Client: My target is an ester cyclase from Labilithrix luteola: MNHSPSTPNPPAGPKGLVPIVRAMREGIPDLRYRIDDLIVTDDAAAVRLWVTGTHEGSLFGLAPTHRRFEVAQMNFERFREGRIVAHHRLTDELGMMRQLGIVG

My starting nanobody is: QVQLQESGGGLVMTGGSLRLSCAVSGRTSSVGSVAWFRQAPGKEREFVSGMMLLLGSTYSADSVKDRFTISRDKTKNTVYLQMNSLKPEDTAVYYCAAASSYFAFSDEDESSYAYWGQGTQVTVSS

The predicted pose of the binder on its target:
Amino acid sequence: MNHSPSTPNPPAGPKGLVPIVRAMREGIPDLRYRIDDLIVTDDAAAVRLWVTGTHEGSLFGLAPTHRRFEVAQMNFERFREGRIVAHHRLTDELGMMRQLGIVG
Amino acid sequence: QVQLQESGGGLVMTGGSLRLSCAVSGRTSSVGSVAWFRQAPGKEREFVSGMMLLLGSTYSADSVKDRFTISRDKTKNTVYLQMNSLKPEDTAVYYCAAASSYFAFSDEDESSYAYWGQGTQVTVSS
């Protein structure tokens, strides 16, 4: 299988931390991922997962709200000859911001 | 359809300032983030600064964060890059890019941005 999203580090893709992942870990120290569905074909993988955590640090310039969130995220990867040639991610970002009380 | 149009580039002396503009048109309600990238001759395109349009949160690359400021004018659907204390290494074509994701504004990976302007040249002379 491709990944273990229960780990605190993101799965392999572009190497190292990207700024959005760093910002999320700073704002959400207990950030966790849980896979609900995994579909793998010869040339693609689709993952439906939940992203959870508590807003205990500064996030996007906002002071901690101390609220928890749980939102869906979907990832789609396409492979060609064993290499990842496309990666698409969609996260319920507005849902997260509403759960944290940052927007209405 | 989202269209981006940069303006405000030009020639400036070291230590000078410029303000770039990015006019956003089309289906602007579907745009969650706007970012500036730049590409110097012979180099990879690199992230400069981004803004989440909903909350106004901003993020800038370490190399420019003390000198460049991203801002917006909601009434004109325009995002700005104020560049102060310019250095010769800031010489590049500057691009405006947009993504539907609200969180993409801090993503330095250009593949996260679906819409791009044509670029505007900034040249900083010594």

How does it sit?

Consultant: All structures and binding outcomes here are computed, not measured. Numbering runs sequentially along each chain, without an antibody scheme. In the binder's CDR2 loop, Met52, Leu54, Leu55 and Ser57 cover a hydrophobic patch of target Phe60, Met97, Ile102 and Val103. In CDR3, Ser101 and the backbones of Tyr102 and Phe103 hydrogen-bond to target Glu93.

Client: Leu54 touches target Met97 and Val103, and Leu55 touches target Ile102. How does changing leucine 54 to lysine and leucine 55 to threonine affect binding strength?

Consultant: Predicted strength falls sharply, and no reliable pose emerges. Polar side chains probably suit this greasy patch poorly, though neither substitution can be blamed alone.

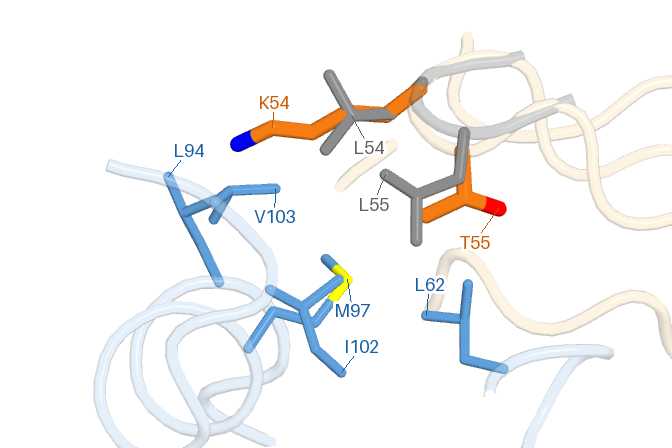
Leucine 54 to lysine and leucine 55 to threonine, overlaid on the earlier pose near target Met97, Ile102 and Val103, with old side chains gray, new ones orange and target residues blue. Throughout, dashed lines are the polar contacts of just the one model drawn; the text goes by what most predictions agree on, which may be fewer bonds.

Client: What do leucine 54 to phenylalanine, serine 57 to tryptophan and aspartate 109 to phenylalanine do together? Ser57 hydrogen-bonds to target Phe60's backbone, while Asp109 has no steady partner.

Consultant: They strengthen predicted binding, making this the current lead. Phe54 keeps leucine's contacts, Trp57 spans target Leu59, Phe60, Leu62 and Ile102, and Phe109 reaches target Ile84 and His87. The pose shifts, and binder Asp107 gains a salt bridge to target Arg89. Broader hydrophobic coverage may explain the joint gain.

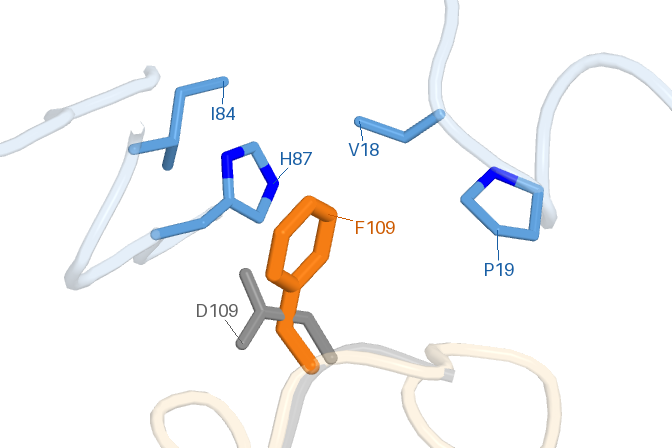
Aspartate 109 to phenylalanine near target Ile84 and His87, with the old binder overlaid on the new pose.

Client: Ser106 only grazes target Pro19 and Ile20. Does a variant with tryptophan 57 to isoleucine and serine 106 to tryptophan bind less well than the current lead?

Consultant: Yes, less well, by prediction. In a shifted pose, Trp106 meets target Ile20, Met24 and Phe60, but Ile57 retains only target Phe60 and Leu62. The added packing apparently fails to repay the loss.

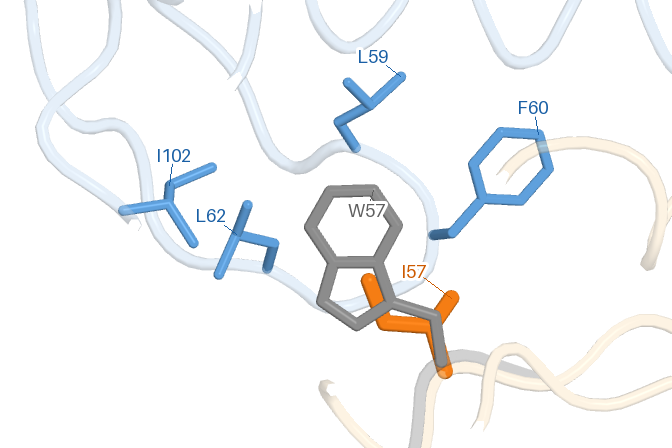
Tryptophan 57 to isoleucine beside target Leu59, Phe60, Leu62 and Ile102.

Client: Binder Phe103 rests against target Glu93 and Met96. Should phenylalanine 103 to leucine go into affinity maturation?

Consultant: No, it is predicted to undermine binding severely. No dependable pose remains, suggesting that the flat ring provides a fit leucine cannot reproduce.

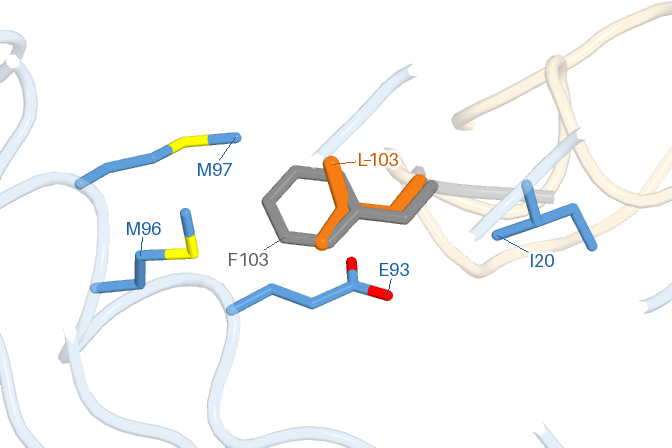
Phenylalanine 103 to leucine near target Glu93, Met96 and Met97.

Client: Leu55 contacts target Ile102, and Phe109 contacts target Ile84 and His87. Is leucine 55 to aspartate with phenylalanine 109 to leucine better, worse or the same?

Consultant: Far worse in the predictions, with no trustworthy pose. A charge beside hydrophobic surface, the missing ring, or both could be responsible.

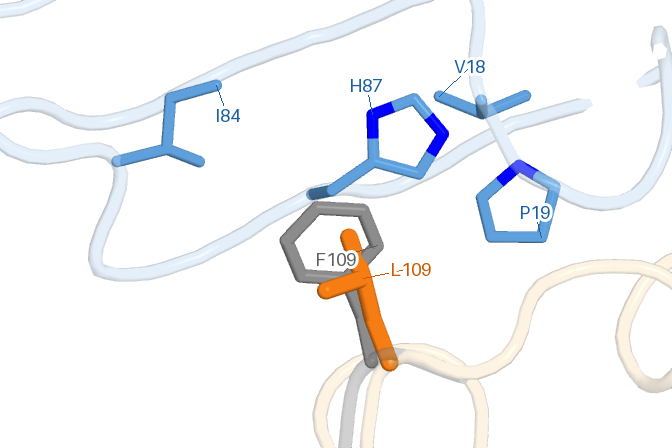
Phenylalanine 109 to leucine, overlaid on the earlier pose near target Ile84 and His87.

Client: What is the impact of phenylalanine 103 to isoleucine plus serine 106 to isoleucine, replacing the ring on target Met96 and the serine near target Ile20?

Consultant: Computed binding strength drops steeply, and the pose is uncertain. Losing the ring may be enough, given leucine's result there.

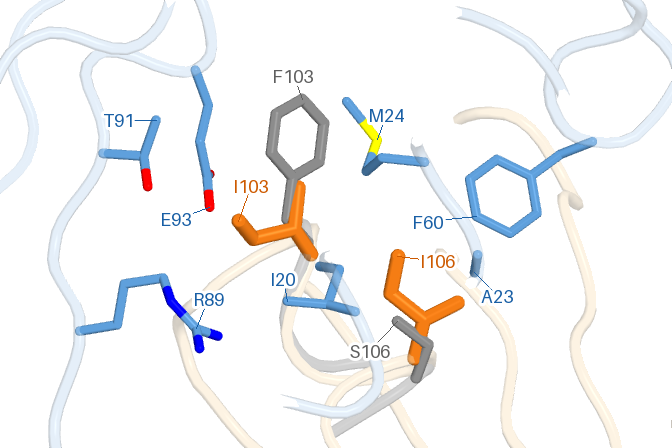
Phenylalanine 103 to isoleucine and serine 106 to isoleucine, overlaid on the earlier pose near target Ile20, Phe60 and Glu93.

Client: What does tryptophan 57 to isoleucine do alone, given tryptophan's spread around target Phe60?

Consultant: It weakens modelled binding. Ile57 misses target Leu59 and Ile102, and binder Tyr59 leaves target Ala23. In this setting, the larger side chain's reach seems useful.

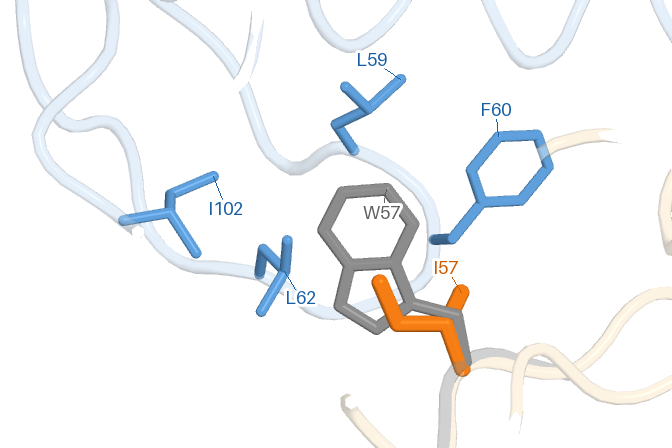
Tryptophan 57 to isoleucine among target Leu59, Phe60, Leu62 and Ile102.

Client: Take that same broad contact and the lightly engaged Ser106. Does tryptophan 57 to serine with serine 106 to leucine bind less well?

Consultant: No, it is predicted to bind better and becomes the current lead. The pose shifts, Ser57 regains its backbone hydrogen bond, and Leu106 nestles against target Pro19, Ile20 and Phe60. Binder Met52 and Phe103 also meet target Phe60. Leucine plausibly fills an underused hydrophobic space, although the gain belongs to the pair.

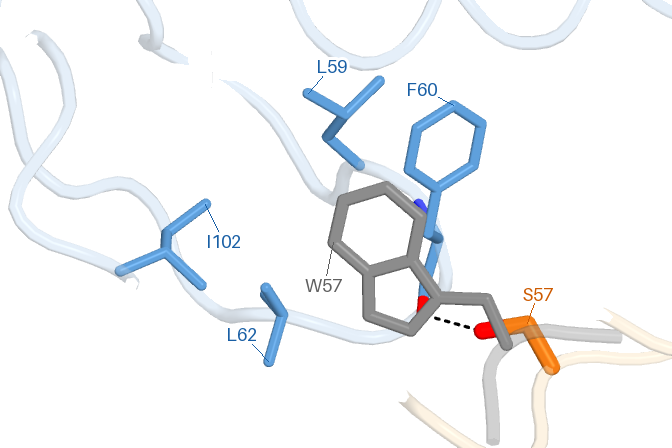
Tryptophan 57 to serine beside target Leu59, Phe60 and Leu62.

Client: Phe109 now touches target Gly16, Leu17, Ile84 and His87. Ser111 touches target Ala86 and hydrogen-bonds with target His87 and His88. Should phenylalanine 109 to asparagine and serine 111 to asparagine go forward?

Consultant: No, expected binding is much weaker, without a convincing pose. Small polar amides probably cannot replace the ring's packing and may disturb serine's hydrogen bonds.

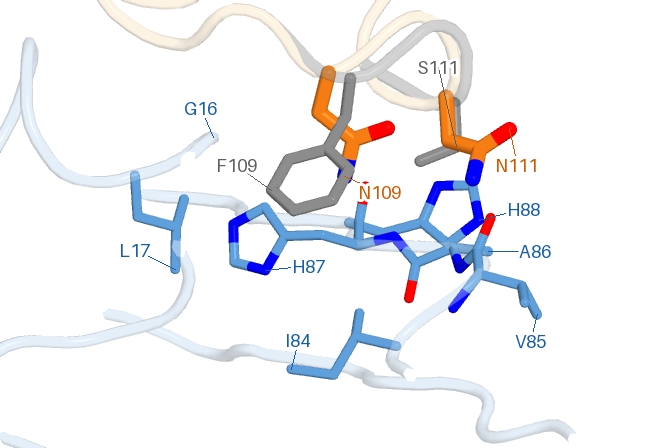
Phenylalanine 109 and serine 111 to asparagine, overlaid on the earlier pose near target Leu17, Ile84 and His87.

Client: Phe54 lies against target Met97 and Val103. Is returning phenylalanine 54 to leucine better, worse or the same?

Consultant: Better, as modelled, so this becomes the current lead. Leu54 keeps only target Met97, but Leu55 gains target Phe60 and Ile102, and Glu108 gains target Gly16. A smaller residue may let its neighbours settle.

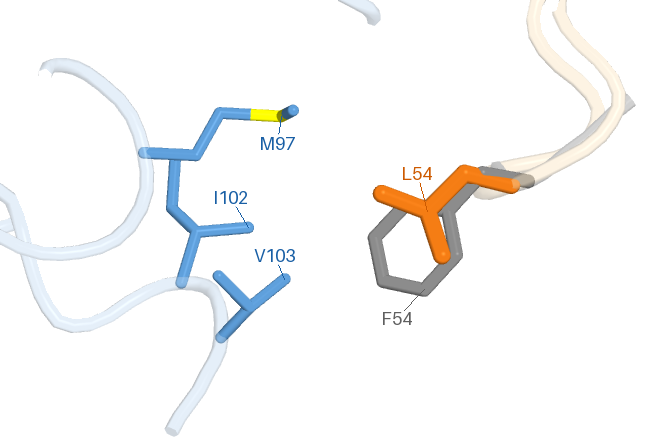
Phenylalanine 54 to leucine near target Met97, Ile102 and Val103.

Client: Ala104 skims target Arg89, while Glu108 contacts target Gly16, sharing a backbone hydrogen bond. What is the impact of alanine 104 to glycine with glutamate 108 to phenylalanine?

Consultant: Predicted strength decreases greatly. Phe108 touches target Gly16 and Pro19, Gly104 has no stable contact, and binder Met52 and Leu55 lose target Phe60. Glycine might loosen the loop, or the ring might displace it.

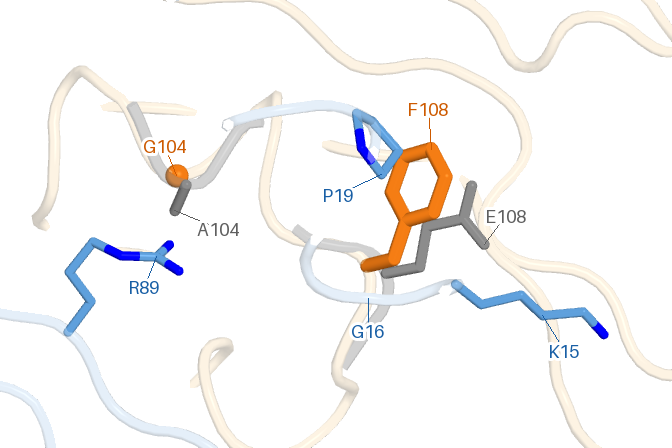
Alanine 104 to glycine and glutamate 108 to phenylalanine near target Gly16, Pro19 and Arg89.

Client: Leu106 sits on target Pro19 and Ile20. What does leucine 106 to tryptophan do?

Consultant: It greatly weakens computed binding. Trp106 reaches target Ile20, Met24 and Phe60, but binder Glu108 loses both its packing and its hydrogen bond with target Gly16. The bulky ring probably levers the neighbouring loop away.

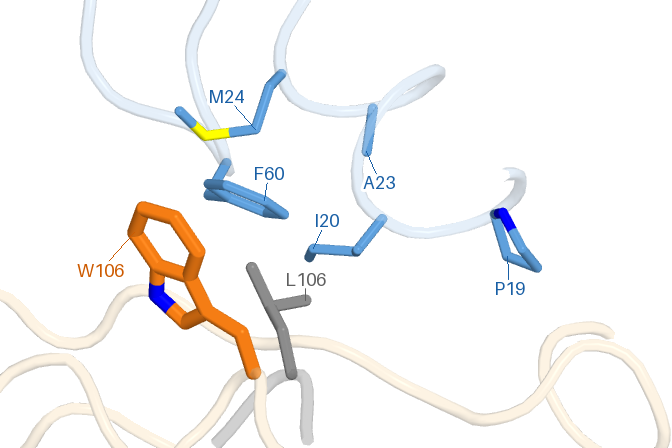
Leucine 106 to tryptophan among target Pro19, Ile20, Met24 and Phe60.

Client: Ser57 and Ser111 hydrogen-bond to the target backbone at Phe60 and His87, respectively. Does serine 57 to isoleucine with serine 111 to leucine bind less well?

Consultant: No, predicted binding improves, and this is now the current lead. Ile57 covers target Phe60 and Leu62, and Leu111 covers target Ile84 and Val85. Binder Phe103 gains target Met97 as Leu54 eases off it, and Leu55 moves to target Val103. Burying hydrophobic surface seems to outweigh the lost hydrogen bonds, though neither substitution's share is known.

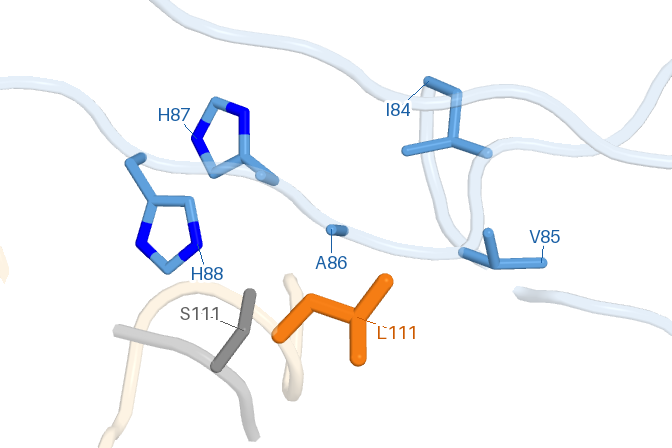
Serine 111 to leucine beside target Ile84, Val85 and His87.

Client: Leu106 now contacts target Ile20, Ala23 and Phe60, and Glu108 contacts target Gly16 and Pro19. Should leucine 106 to tryptophan with glutamate 108 to methionine enter maturation?

Consultant: No, modelled binding suffers badly. The pose shifts, Trp106 misses target Ala23, Met108 keeps only target Pro19, and binder Met52 and Ile57 leave target Phe60. Crowding by tryptophan is again plausible.

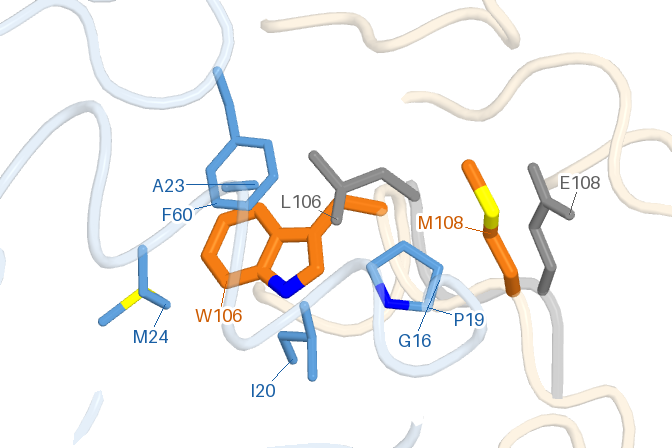
Leucine 106 to tryptophan and glutamate 108 to methionine near target Gly16, Pro19, Ile20 and Phe60.

Client: How does leucine 106 to tryptophan with leucine 111 to glycine compare, replacing the leucines on target Ile20 and Ile84?

Consultant: Worse, by prediction. Trp106 adds target Pro19 in a shifted pose, but Gly111 holds nothing steadily. Binder Met52 and Ile57 lose target Phe60, and the hydrogen bond to target Gly16 disappears. Extra local contact apparently costs fit elsewhere.

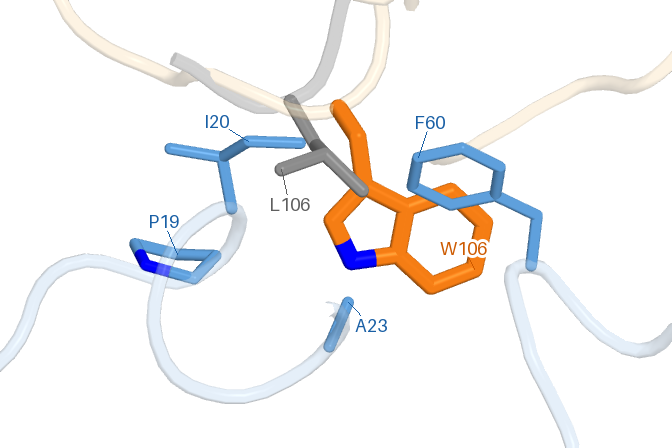
Leucine 106 to tryptophan beside target Pro19, Ile20, Ala23 and Phe60.

Client: Leu54 now just brushes target Leu94, Met97 and Val103. What is the impact of leucine 54 to asparagine?

Consultant: Predicted strength is about the same, and the current lead stays. Asn54 brushes the same residues, so this position seems peripheral enough to tolerate a polar group.

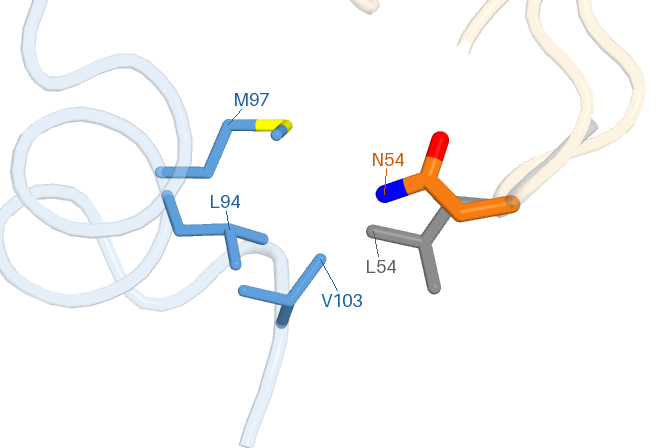
Leucine 54 to asparagine near target Leu94, Met97 and Val103.

Client: What does leucine 54 to asparagine at that light contact do alongside leucine 106 to tryptophan, where leucine meets target Ile20, Ala23 and Phe60?

Consultant: Expected binding weakens markedly. Asn54 only skims target Met97, Trp106 trades target Ala23 for Met24, and binder Tyr59 loses target Pro19. Since asparagine alone changes little, tryptophan is the likely cause.

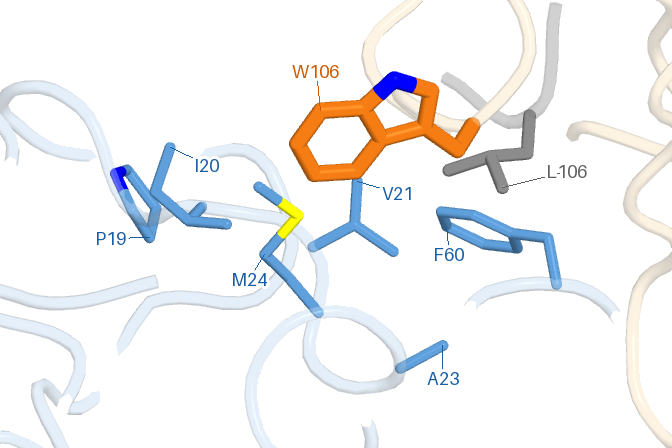
Leucine 106 to tryptophan near target Ile20, Ala23, Met24 and Phe60.

Client: Binder Phe103 lies among target Phe60, Glu93, Met96 and Met97. Does phenylalanine 103 to leucine bind less well in this setting?

Consultant: Yes, far less well in the predictions. The binder adopts a different pose, with Leu103 against target Leu17. The ring probably helps fix its orientation.

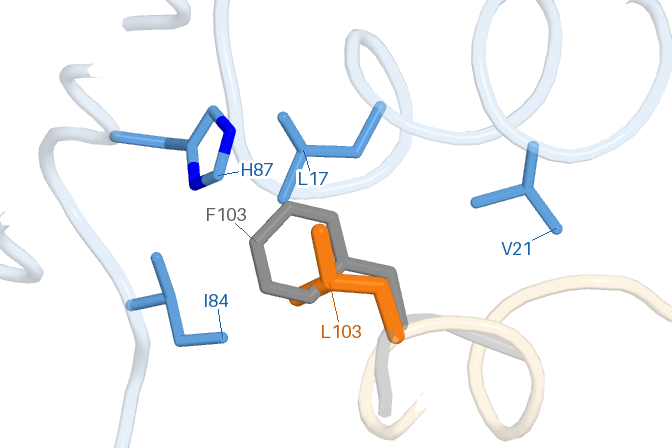
Phenylalanine 103 to leucine near target Leu17, Val21, Ile84 and His87, with the old binder overlaid on the new pose.

Client: Which design is best overall?

Consultant: The current lead, predicted to bind far better than the start. It carries serine 57 to isoleucine, serine 106 to leucine, aspartate 109 to phenylalanine and serine 111 to leucine, and its interface is modelled with confidence.

Its sequence is: QVQLQESGGGLVMTGGSLRLSCAVSGRTSSVGSVAWFRQAPGKEREFVSGMMLLLGITYSADSVKDRFTISRDKTKNTVYLQMNSLKPEDTAVYYCAAASSYFAFLDEFELSYAYWGQGTQVTVSS

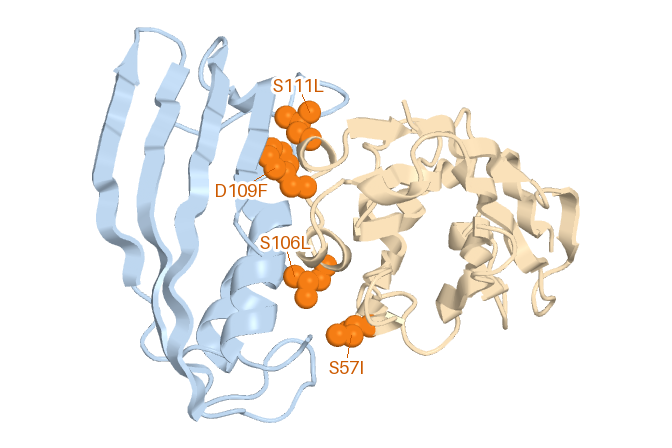
The whole final complex, with the target pale blue, the binder pale orange and side chains that differ from the start as orange spheres.

Client: What does this target want from a binder?

Consultant: The predictions favor well-sized hydrophobic side chains around target Phe60, supplied by binder Met52, Ile57, Phe103, Phe105 and Leu106. The clearest preferences are phenylalanine over leucine at 103 and leucine over tryptophan at 106, while the choice at 57 seems to depend on its surroundings. They also favor covering the target strand around Ile84 with an aromatic residue at 109 and an aliphatic one at 111, though both arrive in combined changes.

Polar contacts frame this packing: binder Ser101 and Tyr102 hydrogen-bond to target Glu93, Asp107 pairs with target Arg89, and Glu108's backbone meets target Gly16.

The predictions argue against losing the ring at 103 or crowding 106 and, less cleanly, against polar residues at 55 or 109. Position 54 accepts asparagine once it lies at the edge. Extra bulk is best avoided wherever it costs neighbouring residues their contacts.